The starting design is a 76-residue minibinder, with strands, loops and a helix, that has no reliably predicted position on its target. That target is bacteriophage lambda head decoration protein D, from Rhodospirillales, and the sequence shown may be just one domain of it.

Target sequence: MSQLPRVFEESFVPDKLIAGNTQIVTSNETLLSGQNLKRGAVVGKITASGKVTLSASAASDGSQTPYGVLLDDYDATAGDLANCGVLVQAEVNERALILGAGHTLASVKAAFRALGIFVKPSNPA

Starting design: SRRFYFDMILRMLDGQVRAWFRDEDGERYTVILDSRVDVDRMDLRRVKNQEEVTDRRDRRKIKRLVRQAVHRYGFQ

All structures and binding effects here come from computation, and only experiments could confirm them. Every substitution is in the binder, and each variant is compared with the parent, meaning the best design so far.

What happens with M12Y+R22E, in the binder's first and second strands? The variant ranks lower. A flexible methionine becomes a rigid aromatic residue, and a positive charge becomes a negative one. Neither parent nor variant settles convincingly on the target, so no contact explains the difference.

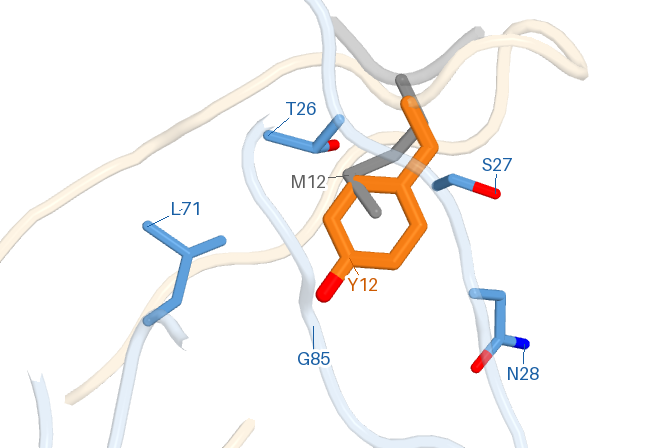
M12Y beside target Thr26, Ser27, Asn28, Leu71 and Gly85, with the old side chain gray, the new one orange and the target's residues blue. These views use one predicted model apiece and draw its polar contacts as dashes; only those that persist from model to model count as bonds in the text.

How does Q16E, in the second strand, fare? It is a poorer predicted binder. Glutamate has nearly the shape of glutamine, but it carries a charge and lacks the amide's hydrogen-bond donor. With the binder's placement uncertain, we cannot tell which change matters.

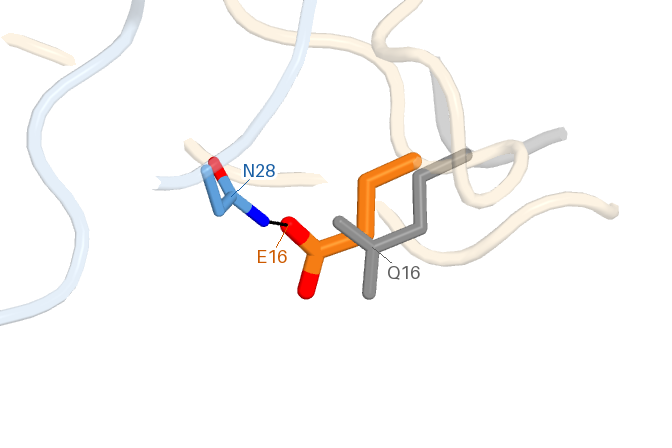
Q16E with target Asn28.

What does R28G+Q50N do? It comes out behind in the prediction. Glycine removes a charged side chain from the third strand and generally makes strands less stable, while asparagine shortens a loop side chain. The variant has no dependable interface against which to judge either effect.

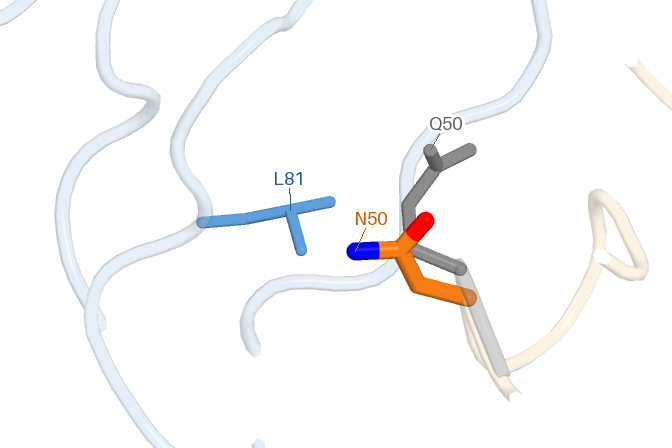
Q50N near target Leu81, with the old binder laid onto the new pose.

How does N49D, in a loop, compare with the parent? It ranks lower. The side chain keeps its size and gains a negative charge. How the binder docks is still unresolved, so the reason is unknown.

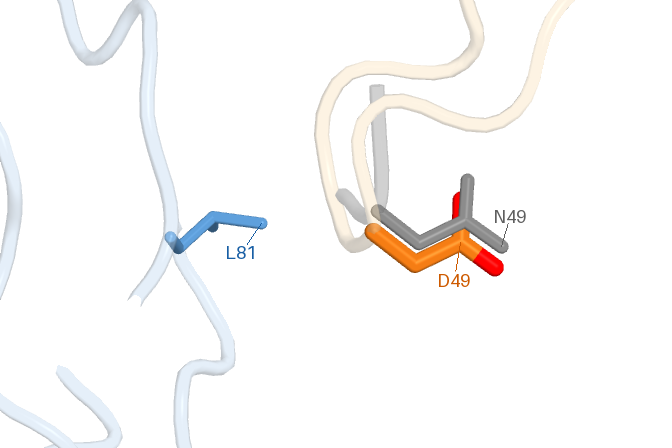
N49D with target Leu81.

What follows from K48R+Q50A, on either side of that position? The modelled interaction gets weaker. Arginine keeps the positive charge in a broader group, and alanine cuts the glutamine back to a methyl. There are no trustworthy contacts to account for the result.

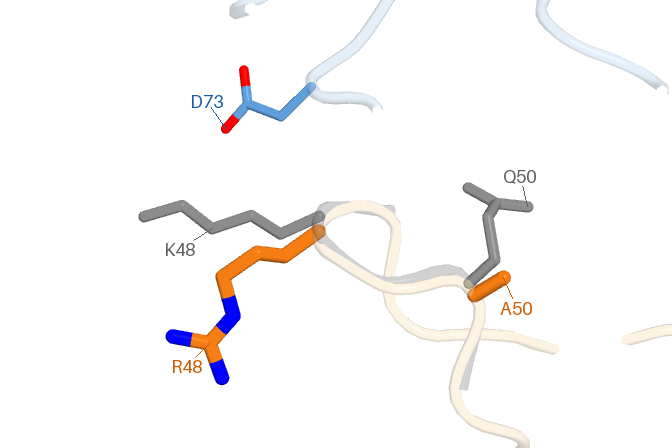
K48R+Q50A near target Asp73, with the old binder laid onto the new pose.

Where does M8F+S35P stand? The prediction puts it behind the parent. It adds an aromatic ring to the first strand and restricts a loop's backbone with proline. The binder still finds no definite site, and the effects of the two cannot be separated.

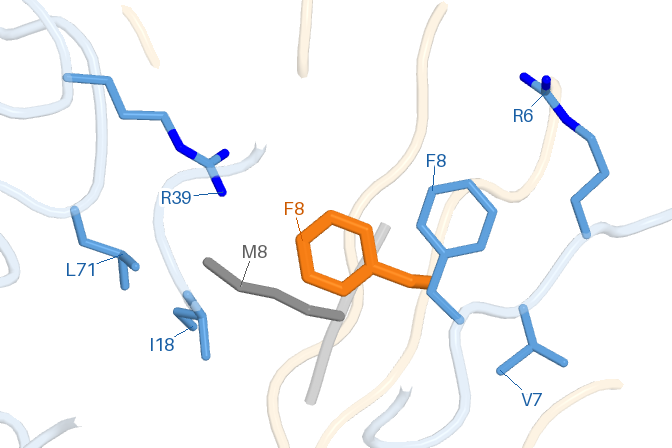
M8F among target Arg6, Val7, Phe8, Ile18, Arg39 and Leu71.

What is the effect of R22N+K48E? The result is a poorer predicted binder. The second strand loses a positive charge and a loop has one reversed, making the binder less positive overall. Without a credible bound structure, the loss cannot be tied to any charge on the target.

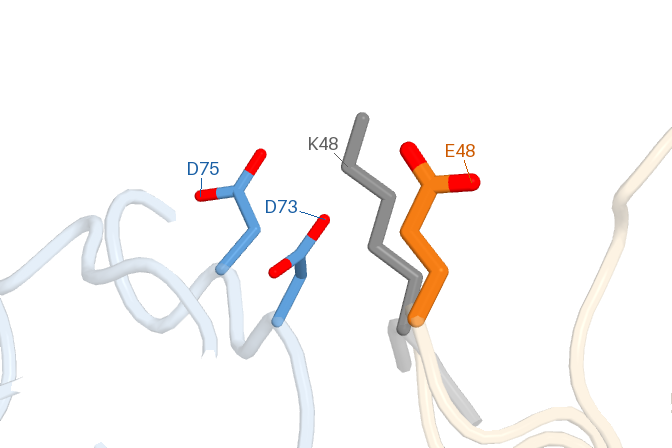
K48E with target Asp73 and Asp75.

How does M12H+R22F turn out? It ranks lower. Each of these strand positions exchanges a long, flexible side chain for a ring. Both have now appeared repeatedly in losing variants, but never alone or with a settled interface, so neither is shown to be essential.

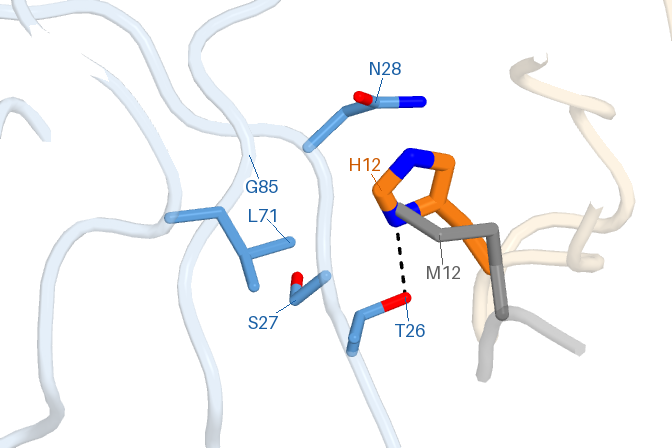
M12H with target Thr26, Ser27, Asn28, Leu71 and Gly85.

What about L10F+R28E? The modelled interaction weakens. Phenylalanine enlarges a hydrophobic side chain on the first strand, and glutamate reverses a charge on the third. The docking is too uncertain to reveal a cause.

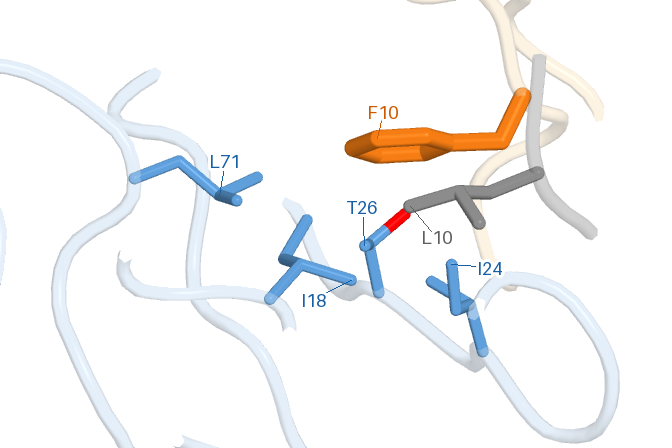
L10F among target Ile18, Ile24, Thr26 and Leu71.

What does Q50H do on its own? It comes out behind in the prediction. Histidine keeps this loop position polar but is stiffer than glutamine. The loss belongs to this one substitution, although no reliable contact shows why.

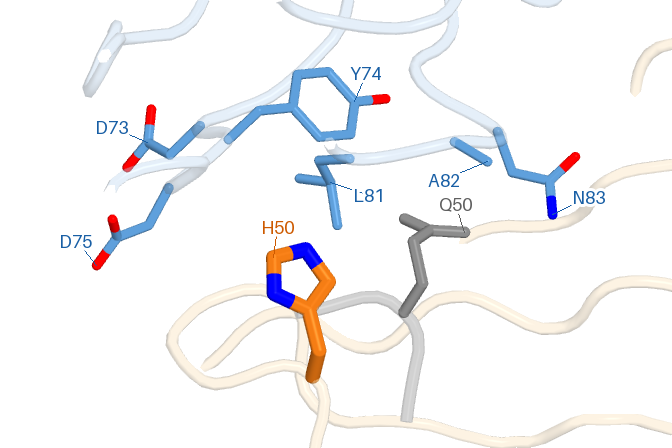
Q50H with target Asp73, Tyr74, Asp75, Leu81, Ala82 and Asn83.

How does R11V+V47M perform? This variant ranks below the parent. Valine generally suits a strand but removes a charge here, and methionine replaces a compact, branched loop side chain with a longer one. The binder's position remains undetermined, and the starting design is still the parent.

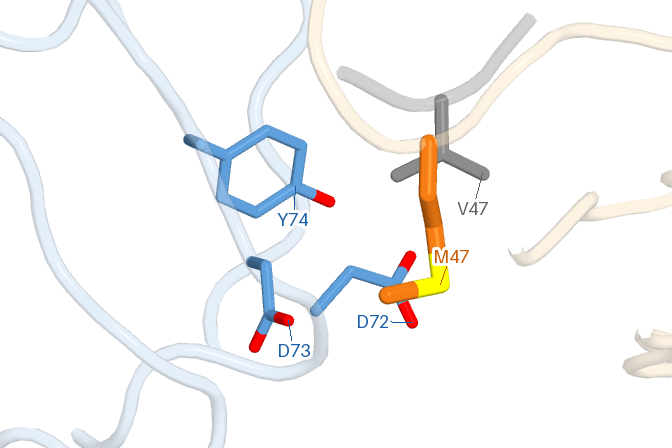
V47M with target Asp72, Asp73 and Tyr74.

What happens with W20F+N49T? It ranks far higher and becomes the parent. The binder now has a well-defined place on the target. Phe20, on the second strand, rests against target Leu71, while Thr49, in the loop, only grazes target Asp75 and Leu81.

A phenyl ring is a natural partner for leucine, and it may fit where the larger tryptophan did not. Threonine makes so little contact that any benefit could be indirect, perhaps through the shape of the loop. These are inferences, and because the substitutions arrive together, neither can claim the gain.

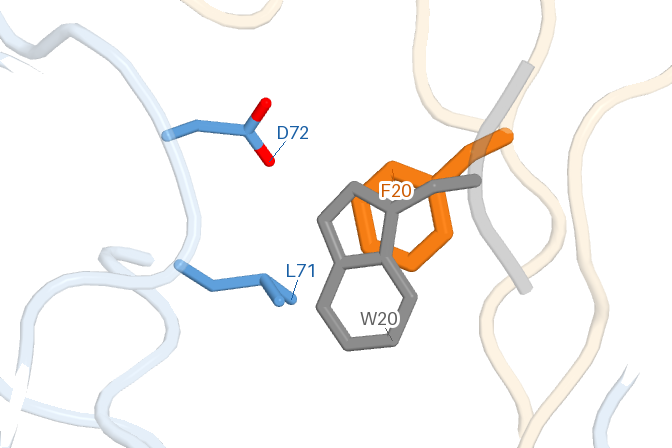
W20F with target Leu71 and Asp72.

What does R18K, on the second strand, do to this parent? The modelled interaction gets stronger, and the substitution is kept. Arg18 hydrogen-bonds to target Asn28 and to the backbone of target Asn83, and also lies against Asn83. Lys18 keeps the hydrogen bonds but gives up the packing.

Other contacts shift too. Binder Asp14 gains a hydrogen bond to target Asn28, while target Arg6 loses its hydrogen bond with the backbone of binder Tyr73 and its contact with binder Phe75. The slimmer lysine may let the polar groups around Asn28 arrange themselves better. Whatever the cause, a design can rise in the prediction while shedding contacts.

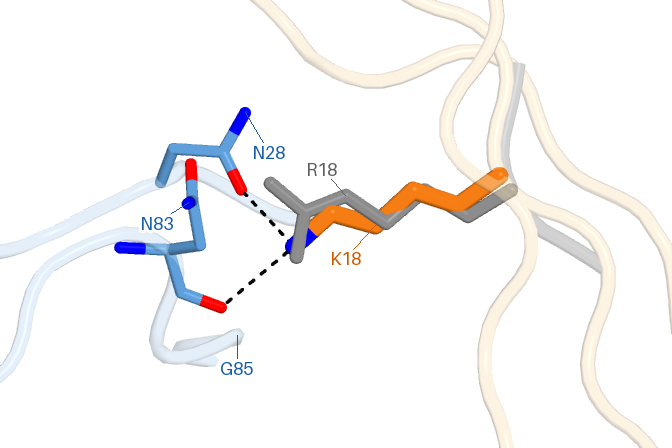
R18K with target Asn28, Asn83 and Gly85.

How does V47A+Y73W fare? It is a far poorer predicted binder. In the parent, loop residue Val47 sits against target Asp72 and Tyr74, but alanine reaches only Asp72. On the binder's helix, Tyr73 touches target Val7 and Phe8, whereas tryptophan keeps only Val7 despite its greater size.

Each site therefore loses contact with an aromatic residue of the target. Alanine is probably too short, and tryptophan may be awkward to accommodate, but this variant cannot divide the loss between them.

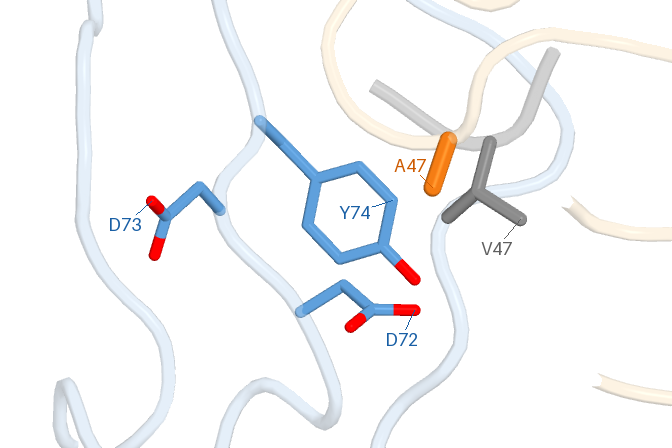
V47A with target Asp72, Asp73 and Tyr74.

What comes of M8L+M12N, both on the first strand? The variant falls far behind in the prediction, and the binder no longer holds a definite position. In the parent, Met8 contacts target Phe8 and Leu71, and Met12 lies along target Thr26, Ser27 and Asn28.

Methionine's long, unbranched side chain can adapt to an uneven surface. Leucine is hydrophobic too but branched, and asparagine is shorter and polar, so either might spoil the fit. The pair appears to disturb something important, without showing which position is responsible.

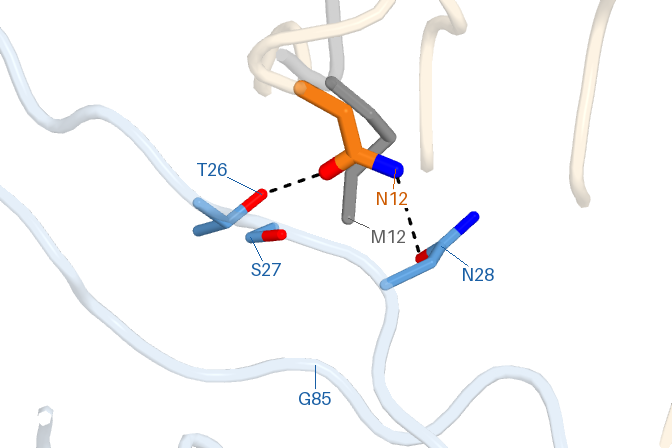
M12N with target Thr26, Ser27, Asn28 and Gly85.

Where does Q50M+Y73E rank? It ranks higher, and both substitutions are carried forward. Met50 sits against target Leu81 and Asn83, as glutamine did. Glu73 makes no lasting contact with the target, so the helix gives up the tyrosine's packing with target Val7 and Phe8. Binder Met8 also loses touch with target Leu71.

These contacts alone do not explain the gain. Methionine offers glutamine's reach with a less polar surface, which plausibly suits Leu81. That would fit the earlier losses with asparagine, alanine and histidine here, though those variants had no clear interface. Glutamate could also contribute, for instance by suiting an exposed place on the helix. The result does show that contact from position 73 is dispensable in this design, so losing target Phe8 is a doubtful explanation for the large drop with V47A+Y73W.

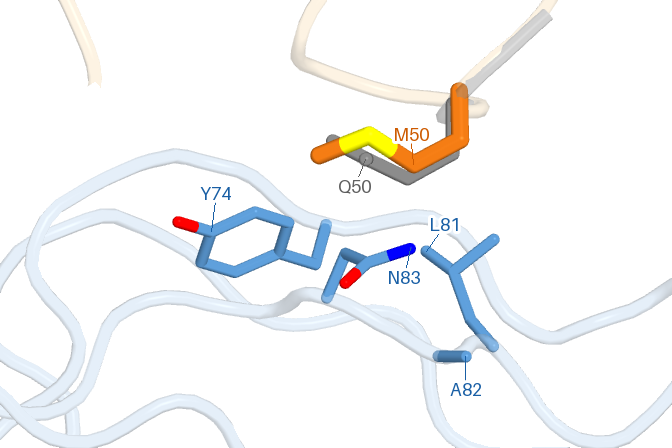
Q50M with target Tyr74, Leu81, Ala82 and Asn83.

What does V47A do by itself in this parent? The modelled interaction gets weaker, so valine stays. As before, alanine keeps the contact with target Asp72 and loses the one with Tyr74. Binder Met8 gains packing with target Ile18, and binder Arg28 with target Asp72, but these do not make up the difference.

With the substitution isolated, the likely explanation is that valine's branches supply the bulk needed to meet the tyrosine ring. The drop is smaller than with V47A+Y73W, which suggests that tryptophan added to that loss, although the two parents differ.

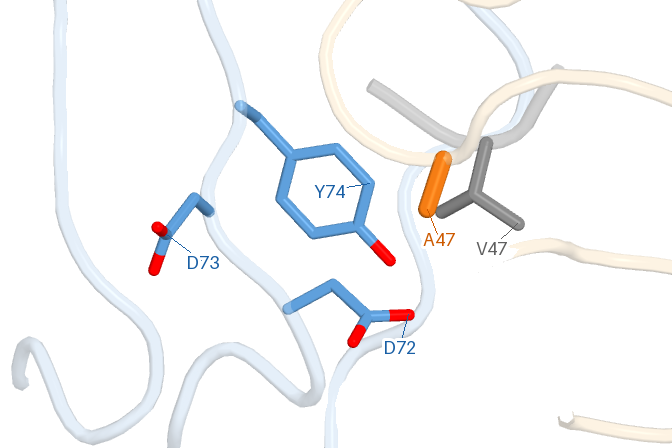
V47A with target Asp72, Asp73 and Tyr74.

The best design overall carries R18K+W20F+N49T+Q50M+Y73E. It ranks far higher than the starting design, and its interface is predicted with confidence.

Final design: SRRFYFDMILRMLDGQVKAFFRDEDGERYTVILDSRVDVDRMDLRRVKTMEEVTDRRDRRKIKRLVRQAVHREGFQ

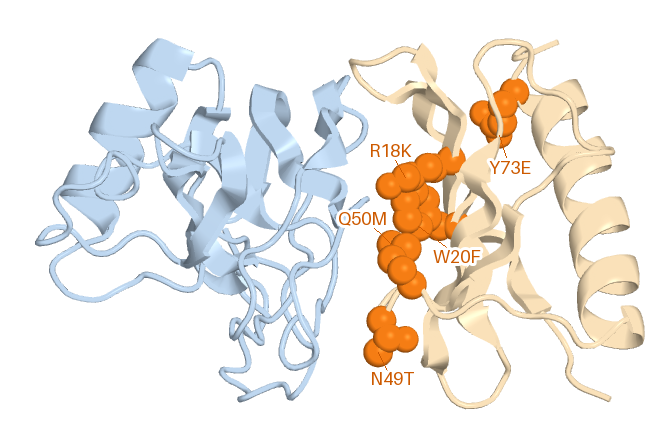
The final complex, with the target pale blue, the binder pale orange and the side chains that differ from the start shown as orange spheres.

What, then, does this target want from a binder? Along target Ile24 to Asn28, the predictions favor hydrophobic side chains beside a paired backbone. Binder Leu10 meets Ile24, Met12 covers Thr26 to Asn28, and Leu13 rests on Val25 and Ser27 while forming a backbone hydrogen bond with Thr26. Target Asn28 draws polar partners, namely binder Asp14, Gln16 and Lys18. Lysine is preferred to arginine at position 18, where it also bonds to the backbone of target Asn83.

Across target Leu71 to Asn83, the predictions favor medium-sized nonpolar side chains: binder Phe20 on Leu71, Val47 on Asp72 and Tyr74, Met50 on Leu81 and Asn83, and Ile32 on Asn83. Valine's advantage over alanine is shown directly, while Phe20 arrives only with Thr49, and Met50 only with Glu73. Positive residues accompany the target's aspartates. Binder Arg28 forms a salt bridge with Asp72, despite lying close to the like charge of target Arg39. Binder Lys48 runs along Asp73 to Asp75 and pairs its backbone with that of Asp75.

The predictions argue against shrinking Val47, especially alongside tryptophan at position 73, and against replacing Met8 and Met12 together with leucine and asparagine. They give no reason to insist on contact between the binder's helix and target Arg6 to Phe8. They favor keeping the packing and hydrogen bonds around target Asn28, Leu71, Tyr74 and Asn83.